# Nanobody substitutions against an ArsR/SmtB family transcription factor

The target was an ArsR/SmtB family transcription factor from Hyphomicrobiales.

Target sequence: MANETSPTPKQDVDGAVAIFTALADPARLRLLVHMARGEAAVSDLAVATGGRLTTVSARLRVLLSARLVARRRDGRSVLYRLADAHVLMLVSNALDHARETRRP

Starting nanobody, numbered sequentially along the chain: QVQLAETGGGLVQPGGARTLSCAASESLSGFYEMGWYRQAPGKPRELVAEIDLIDTTTYGDSLKGRFTISRDNAANTVNLQMNNLAPEDTALYYCNAKLMRGTRHLSYWGQGTQVTVSS

Predicted starting complex, target first:
């Protein structure tokens, strides 16, 4: 418990694994792509993805816990956004690689 | 600095077809959205079509069914296929690309390519 200030190489790897674990779901990936356009409320994301509000909220909590998204209050609404451009690049690179493996 | 180069404009007869192409100076995977807009003289710029990272497309209200946007990652282009063109489609067509830097959303525009539909 003495080392309180600096992450170790193991902690960095564990953190990256947590990020990839949060990304390992098609519905969560689709939510991230929709949020690349800008901030969105849970209701907007539910309409966009065809999901129920409770299901979309649960997915957002996973993404929030992994710090892949951030939220802010805007009046009565809570708006979610991508944490930063790194998240977008993770998703886009994975999509690009997947498309390359489908080509003959 | 992102640069976008539109090609494929020109003169076309009514009922004709055209494919516009937009080449980006960076990989398409860096853009979360790319699209086409148009502006006729004396009118505001309007959305024609846009496509996101998972190929979700959006079209302007009056253009659905005649125009098709597509992404070609191998060619590093975003293309707009325009069919059954009418004089009302005469406009300067612009490519647009959107990306993130940090938490900022940035938007870049090409110089435009003219499509003229004459009877």

However plausible they seem, all structures and binding effects described here were computed, not measured.

## F to I at position 31, I to V at position 54

With I31 and V54 in the binder, predicted affinity was essentially unchanged, and the starting design remained the current lead. In CDR1, F31 had made no stable contact, and I31 only grazed the target's L88. In CDR2, valine rested against target V33 as isoleucine had. Elsewhere, binder R71 met target R99, while binder S29 lost a backbone hydrogen bond to target S92.

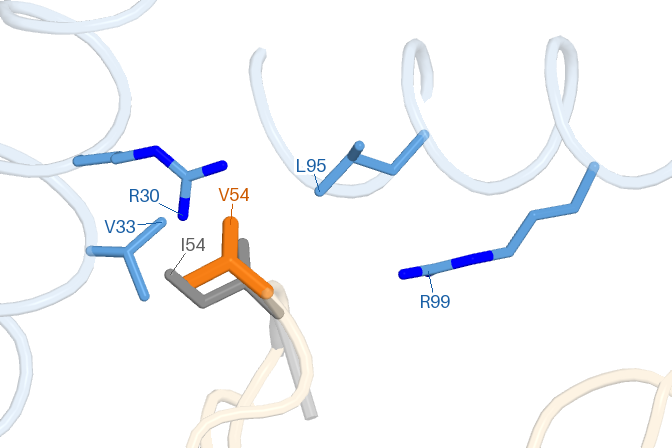
I to V at position 54 near target R30, V33, L95 and R99, with the old side chain gray, the new one orange and target residues blue. These views use one predicted model apiece and draw its polar contacts as dashes; some don't hold up in repeat predictions, and the text doesn't count them.

## T to V at position 103

Valine at this CDR3 position was predicted to be harmless but no improvement, and was not kept. Both side chains lay against the target's D84. Valine resembles threonine in shape but lacks its hydroxyl, so that group probably contributed little.

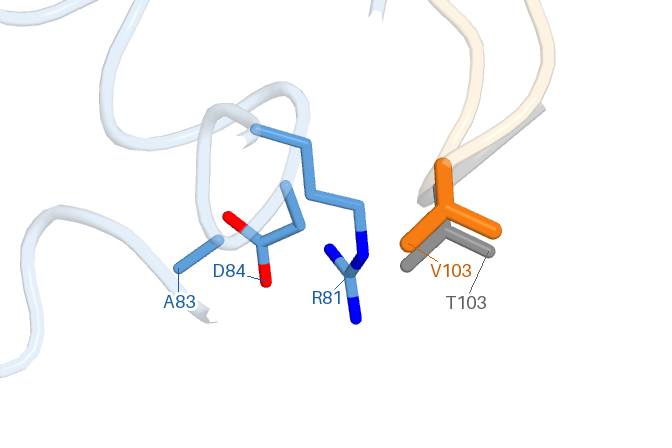
T to V at position 103, with target R81, A83 and D84.

## Y to F at position 32

The modelled interaction held steady with F32, leaving the current lead in place. Phenylalanine covered the same target residues as tyrosine: A36, R37 and L88. The aromatic ring, which suits nonpolar alanine and leucine, appeared to do the work without the hydroxyl.

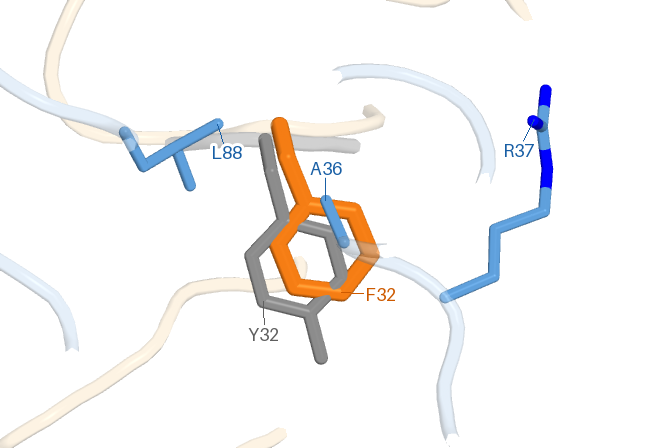
Y to F at position 32, with target A36, R37 and L88.

## D to Y at position 55, M to F at position 100, G to Q at position 102

The variant carrying Y55, F100 and Q102 was less likely to bind, by the model, and was dropped. In the current lead, D55 formed a salt bridge with target R99, M100 nestled among target L82, D84, A85 and L88, and G102 made a backbone-to-backbone hydrogen bond with target A85. The variant could not be placed reliably. Losing the charge or crowding CDR3 might have been responsible.

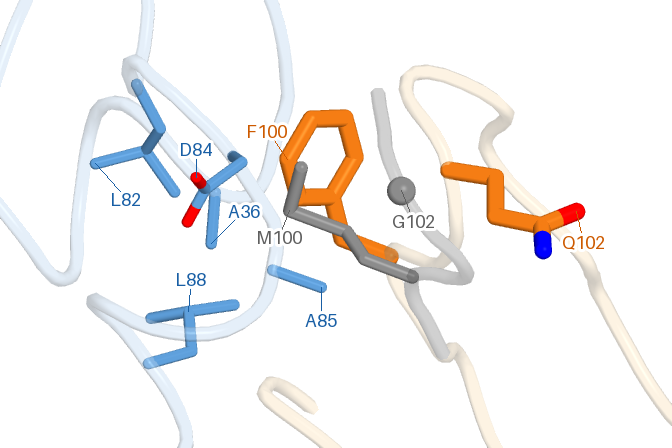
M to F at position 100 and G to Q at position 102, with target A36, L82, D84, A85 and L88.

## Y to F at position 32, H to R at position 105

Together, F32 and R105 were expected to enhance affinity, and this variant became the current lead. F32 preserved the tyrosine's contacts. In CDR3, H105 had hydrogen-bonded to the backbone of target A36; arginine bonded to the backbones of both M35 and A36 and lay along A36, R37 and G38.

Since F32 alone had been neutral, arginine was the likely source of the gain. Its long side chain ends in several hydrogen-bond donors, well suited to the exposed carbonyls at the end of a helix.

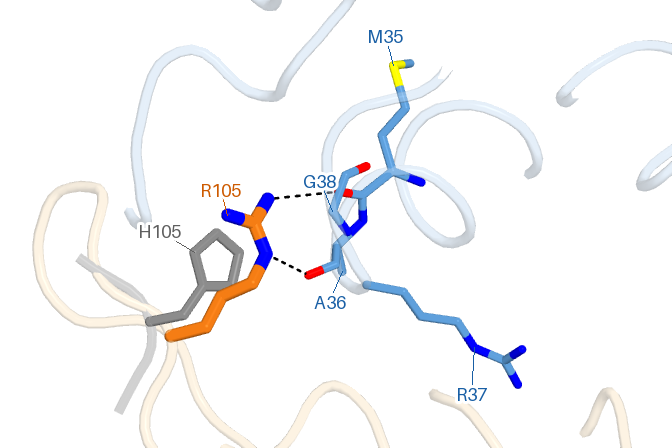
H to R at position 105, with target M35, A36, R37 and G38.

## E to L at position 33

Leucine at this CDR1 position strengthened the modelled interaction and was carried forward. E33 had formed a salt bridge with the target's R37, whereas L33 leaned against that residue. Binder F32 lost contact with R37, and binder R105 with target G38.

Arginine has a hydrocarbon stem as well as a charged tip. Covering that stem may have been worth more than this salt bridge, since exposed charges pair at the cost of shedding water.

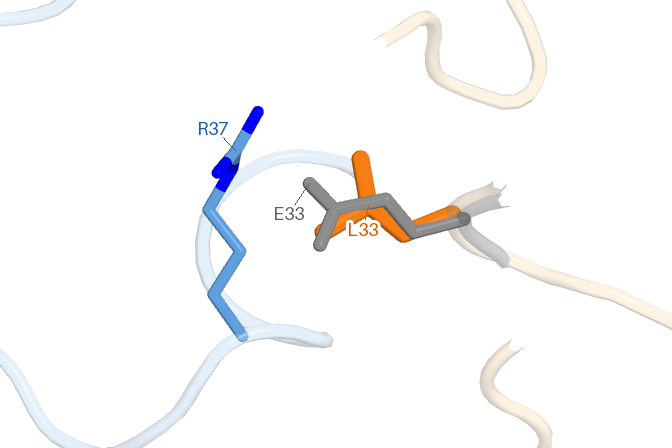
E to L at position 33, with target R37.

## T to Y at position 58, R to E at position 105

The combination of Y58 and E105 was predicted to be harmful and was discarded. In CDR2, T58 had only brushed target R37; tyrosine settled against H34 and R37 and hydrogen-bonded to H34. E105 lost the arginine's backbone bonds, as expected of a carboxylate with no hydrogen to donate, and merely skimmed target L88.

The whole binder shifted. Its L53 and T103 reached target L95 and H86, respectively, but D55 lost its salt bridge and M100 lost target L82 and D84. The new contacts apparently did not compensate.

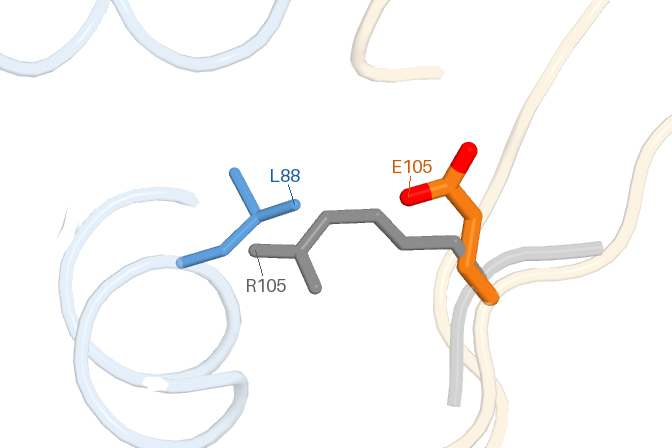
R to E at position 105 near target L88, with the old binder laid onto the new pose.

## F to Q at position 32, G to R at position 102

With Q32 and R102, the binder was far less likely to bind, by the model, so the current lead stood. No dependable pose emerged. Polar glutamine replaced the ring that had covered target A36 and L88, while bulky arginine replaced the glycine bonded to the backbone of target A85. Either could have disrupted the fit.

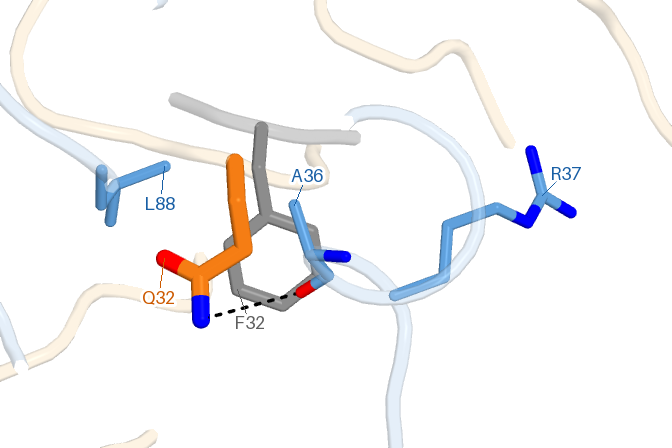
F to Q at position 32, with target A36, R37 and L88.

## R to E at position 101, L to Y at position 106

Introducing E101 and Y106 into CDR3 was predicted to be helpful, and both entered the current lead. The contacts did not explain why. Position 101 stayed at the fringe of target A85, and neither residue at 106 engaged the target consistently. An effect on loop shape or overall charge was possible.

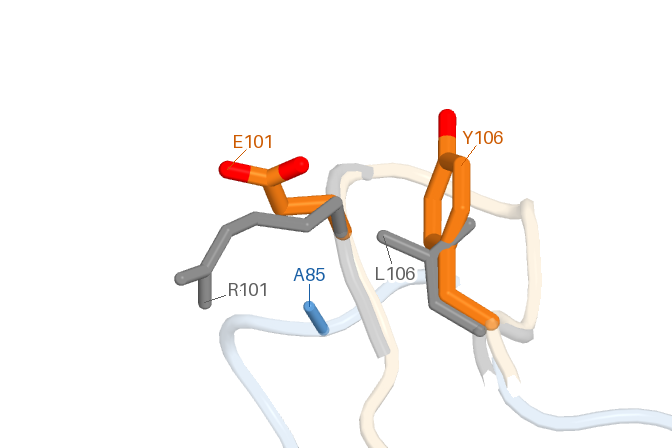
R to E at position 101 and L to Y at position 106, with target A85.

## E to L at position 50, D to E at position 55

The modelled interaction got weaker with L50 and E55 in CDR2, and neither was kept. In the current lead, E50 formed a salt bridge with target R37, a contact leucine did not replace. E55 retained the salt bridge to target R99. This pointed toward position 50, although the longer acid at 55 might also have carried a cost.

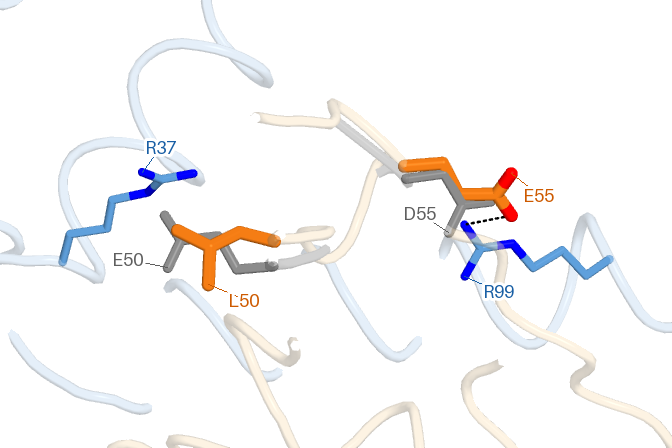
D to E at position 55 and E to L at position 50, with target R37 and R99.

## S to D at position 29, R to N at position 105

Pairing D29 with N105 was expected to reduce affinity, and the variant was set aside. In CDR1, S29 had hydrogen-bonded to target D96. Aspartate made a backbone hydrogen bond to target S92 but pressed its negative charge close to that of D96. The shorter N105 kept the bond to target A36 while losing M35 and R37. Repulsion and reduced reach were both plausible causes.

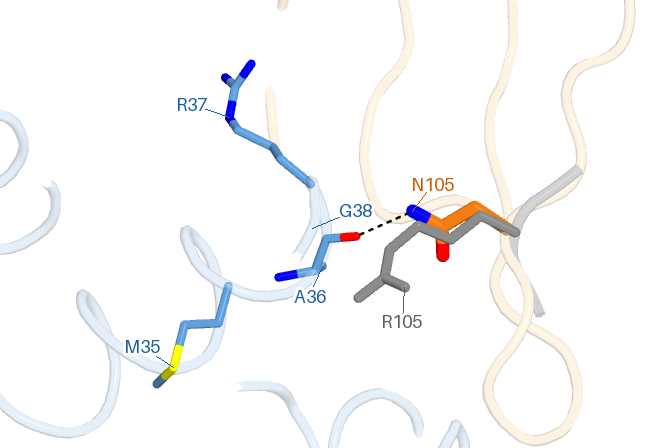
R to N at position 105, with target M35, A36, R37 and G38.

## L to I at position 33, M to L at position 100, E to Y at position 101

Predicted affinity fell sharply with I33, L100 and Y101, and the current lead was retained. I33 made only glancing contact with target R37. L100 held target A85 and L88 but lost L82 and D84, while Y101 remained marginal to A85. Binder T103 also lost target D84, though R105 gained a hydrogen bond to the backbone of target R37.

Hydrophobicity alone seemed insufficient. Isoleucine branches closer to the backbone than leucine, and leucine lacks methionine's flexible reach, but their individual effects were not separated.

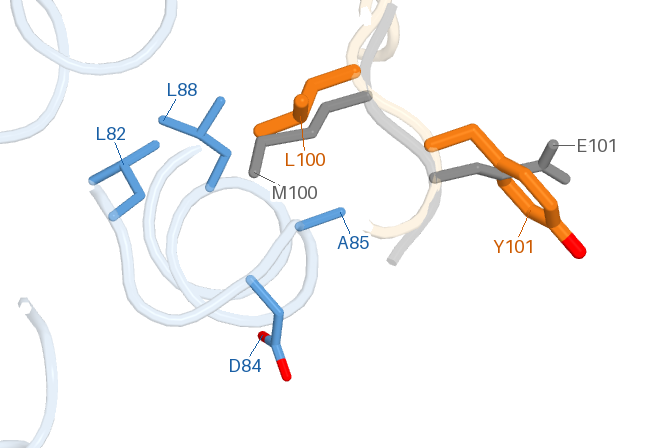
M to L at position 100 and E to Y at position 101, with target L82, D84, A85 and L88.

## S to D at position 29, F to L at position 32

D29 together with L32 was predicted to be very harmful, and neither was adopted. The model found no trustworthy arrangement for the complex. Aspartate again replaced the serine bonded to target D96 with a potentially repelling charge, and leucine may have covered target A36 and L88 less well than a flat ring.

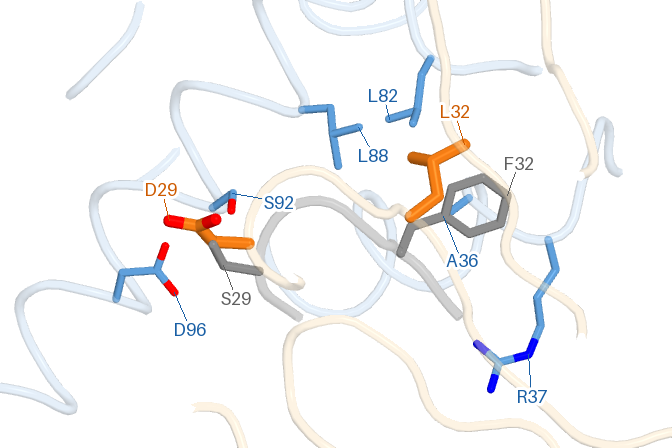
F to L at position 32 and S to D at position 29, with target A36, R37, L88, S92 and D96.

## S to F at position 29, L to T at position 33

A binder with F29 and T33 was much less likely to bind, by the model, and was abandoned. Its pose was too uncertain to yield contacts. Phenylalanine could not supply serine's side-chain hydrogen bond to target D96, and threonine offered less nonpolar surface than leucine for target R37. Either loss might have mattered.

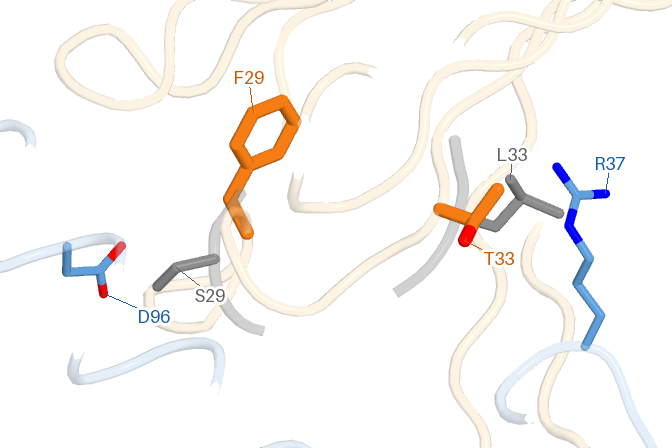
S to F at position 29 and L to T at position 33 near target R37 and D96, with the variant laid onto the earlier design's pose.

## G to A at position 102, R to K at position 105

The conservative pair A102 and K105 weakened the modelled interaction, leaving the current lead unchanged. Alanine preserved the backbone bond with target A85. Lysine still lay against target R37 but lost the bonds to the M35 and A36 backbones. This suggested that arginine's forked tip mattered beyond its charge, though a penalty from alanine could not be excluded.

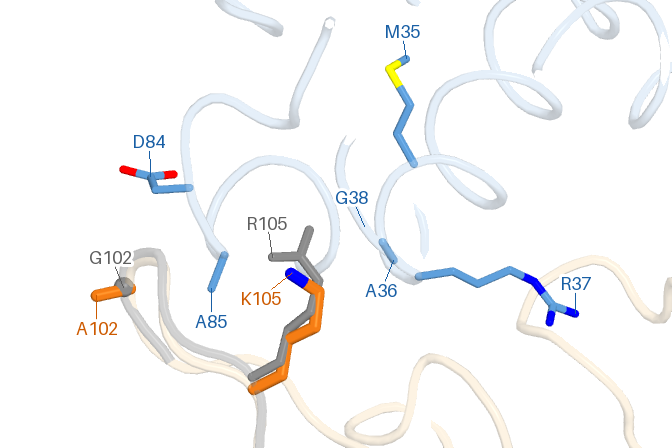
R to K at position 105 and G to A at position 102, with target M35, A36, R37, G38, D84 and A85.

## L to I at position 28, G to K at position 30, R to S at position 104

I28 and K30 in CDR1, with S104 in CDR3, were expected to enhance affinity, and the variant became the current lead. None of these positions had lasting contact with the target before or after, so the contacts offered no explanation and no single substitution could be credited.

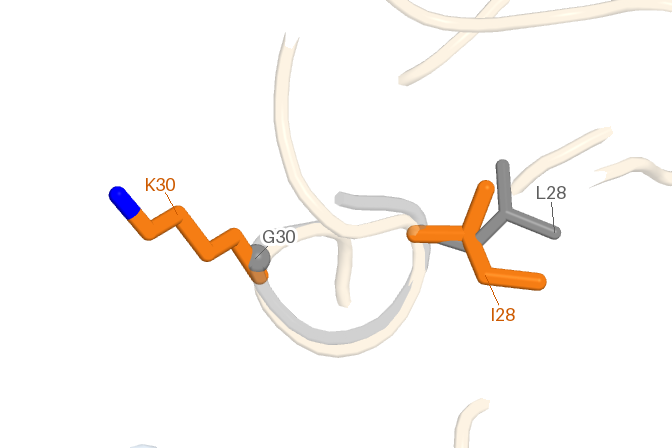
L to I at position 28 and G to K at position 30, with no target residue close enough to be drawn.

## L to P at position 53

Proline at this CDR2 position was expected to reduce affinity greatly and was not kept. L53 had spanned target V33 and S92, with a backbone hydrogen bond to target R99. Proline retained V33 and that bond but lost S92, while binder I54 gained target L95. Its compact ring probably filled the space less well and may have constrained the loop.

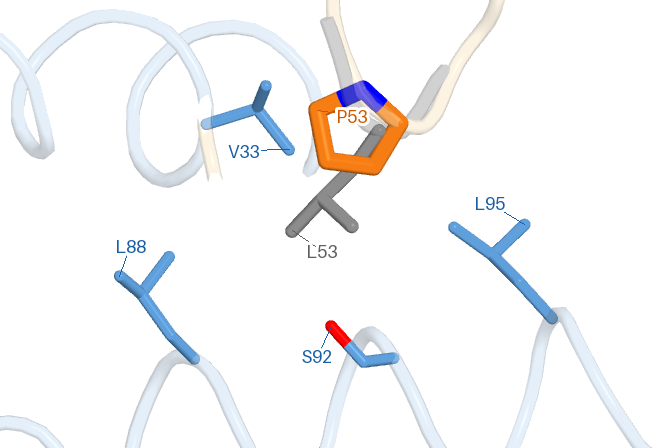
L to P at position 53, with target V33, L88, S92 and L95.

## What the predictions favor for this target

The best design overall was the variant that introduced I28, K30 and S104, also carrying F32, L33, E101, R105 and Y106. It had a confidently modelled interface and was far more likely to bind than the starting nanobody, by the model.

Final sequence: QVQLAETGGGLVQPGGARTLSCAASESISKFFLMGWYRQAPGKPRELVAEIDLIDTTTYGDSLKGRFTISRDNAANTVNLQMNNLAPEDTALYYCNAKLMEGTSRYSYWGQGTQVTVSS

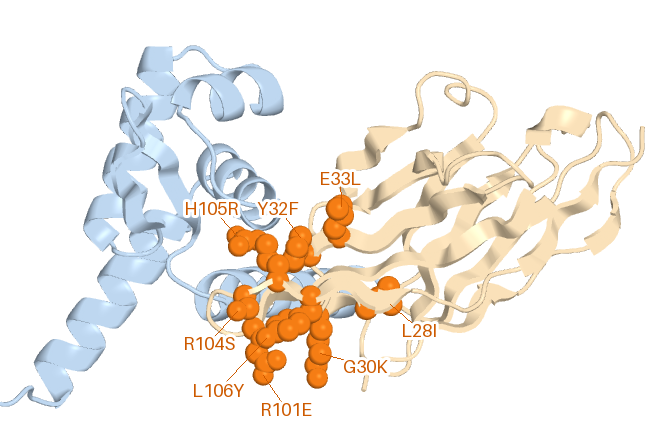
The whole final complex, with the target pale blue, the binder pale orange and side chains that differ from the start as orange spheres.

The predictions favor well-fitted nonpolar side chains on the binder: an aromatic ring at 32 for target A36 and L88, leucine at 33 for R37, leucine at 53 for V33 and S92, and methionine at 100 for L82, D84, A85 and L88. Small branched residues suit positions 54 and 103, facing target V33 and D84.

Among polar contacts, they favor acids at binder positions 50 and 55 for target R37 and R99, serine at 29 for D96, and arginine at 105 for the backbone of M35 and A36. Glycine at 102 remains the best-supported partner for the target's A85 backbone.

The clearest thing to avoid is proline at binder position 53. The predictions also disfavor acidic or bulky residues at 29, nonaromatic residues at 32, beta-branched residues at 33, loss of the acid at 50 and replacement of M100, G102 or R105, although those warnings come from combined substitutions and are less certain individually.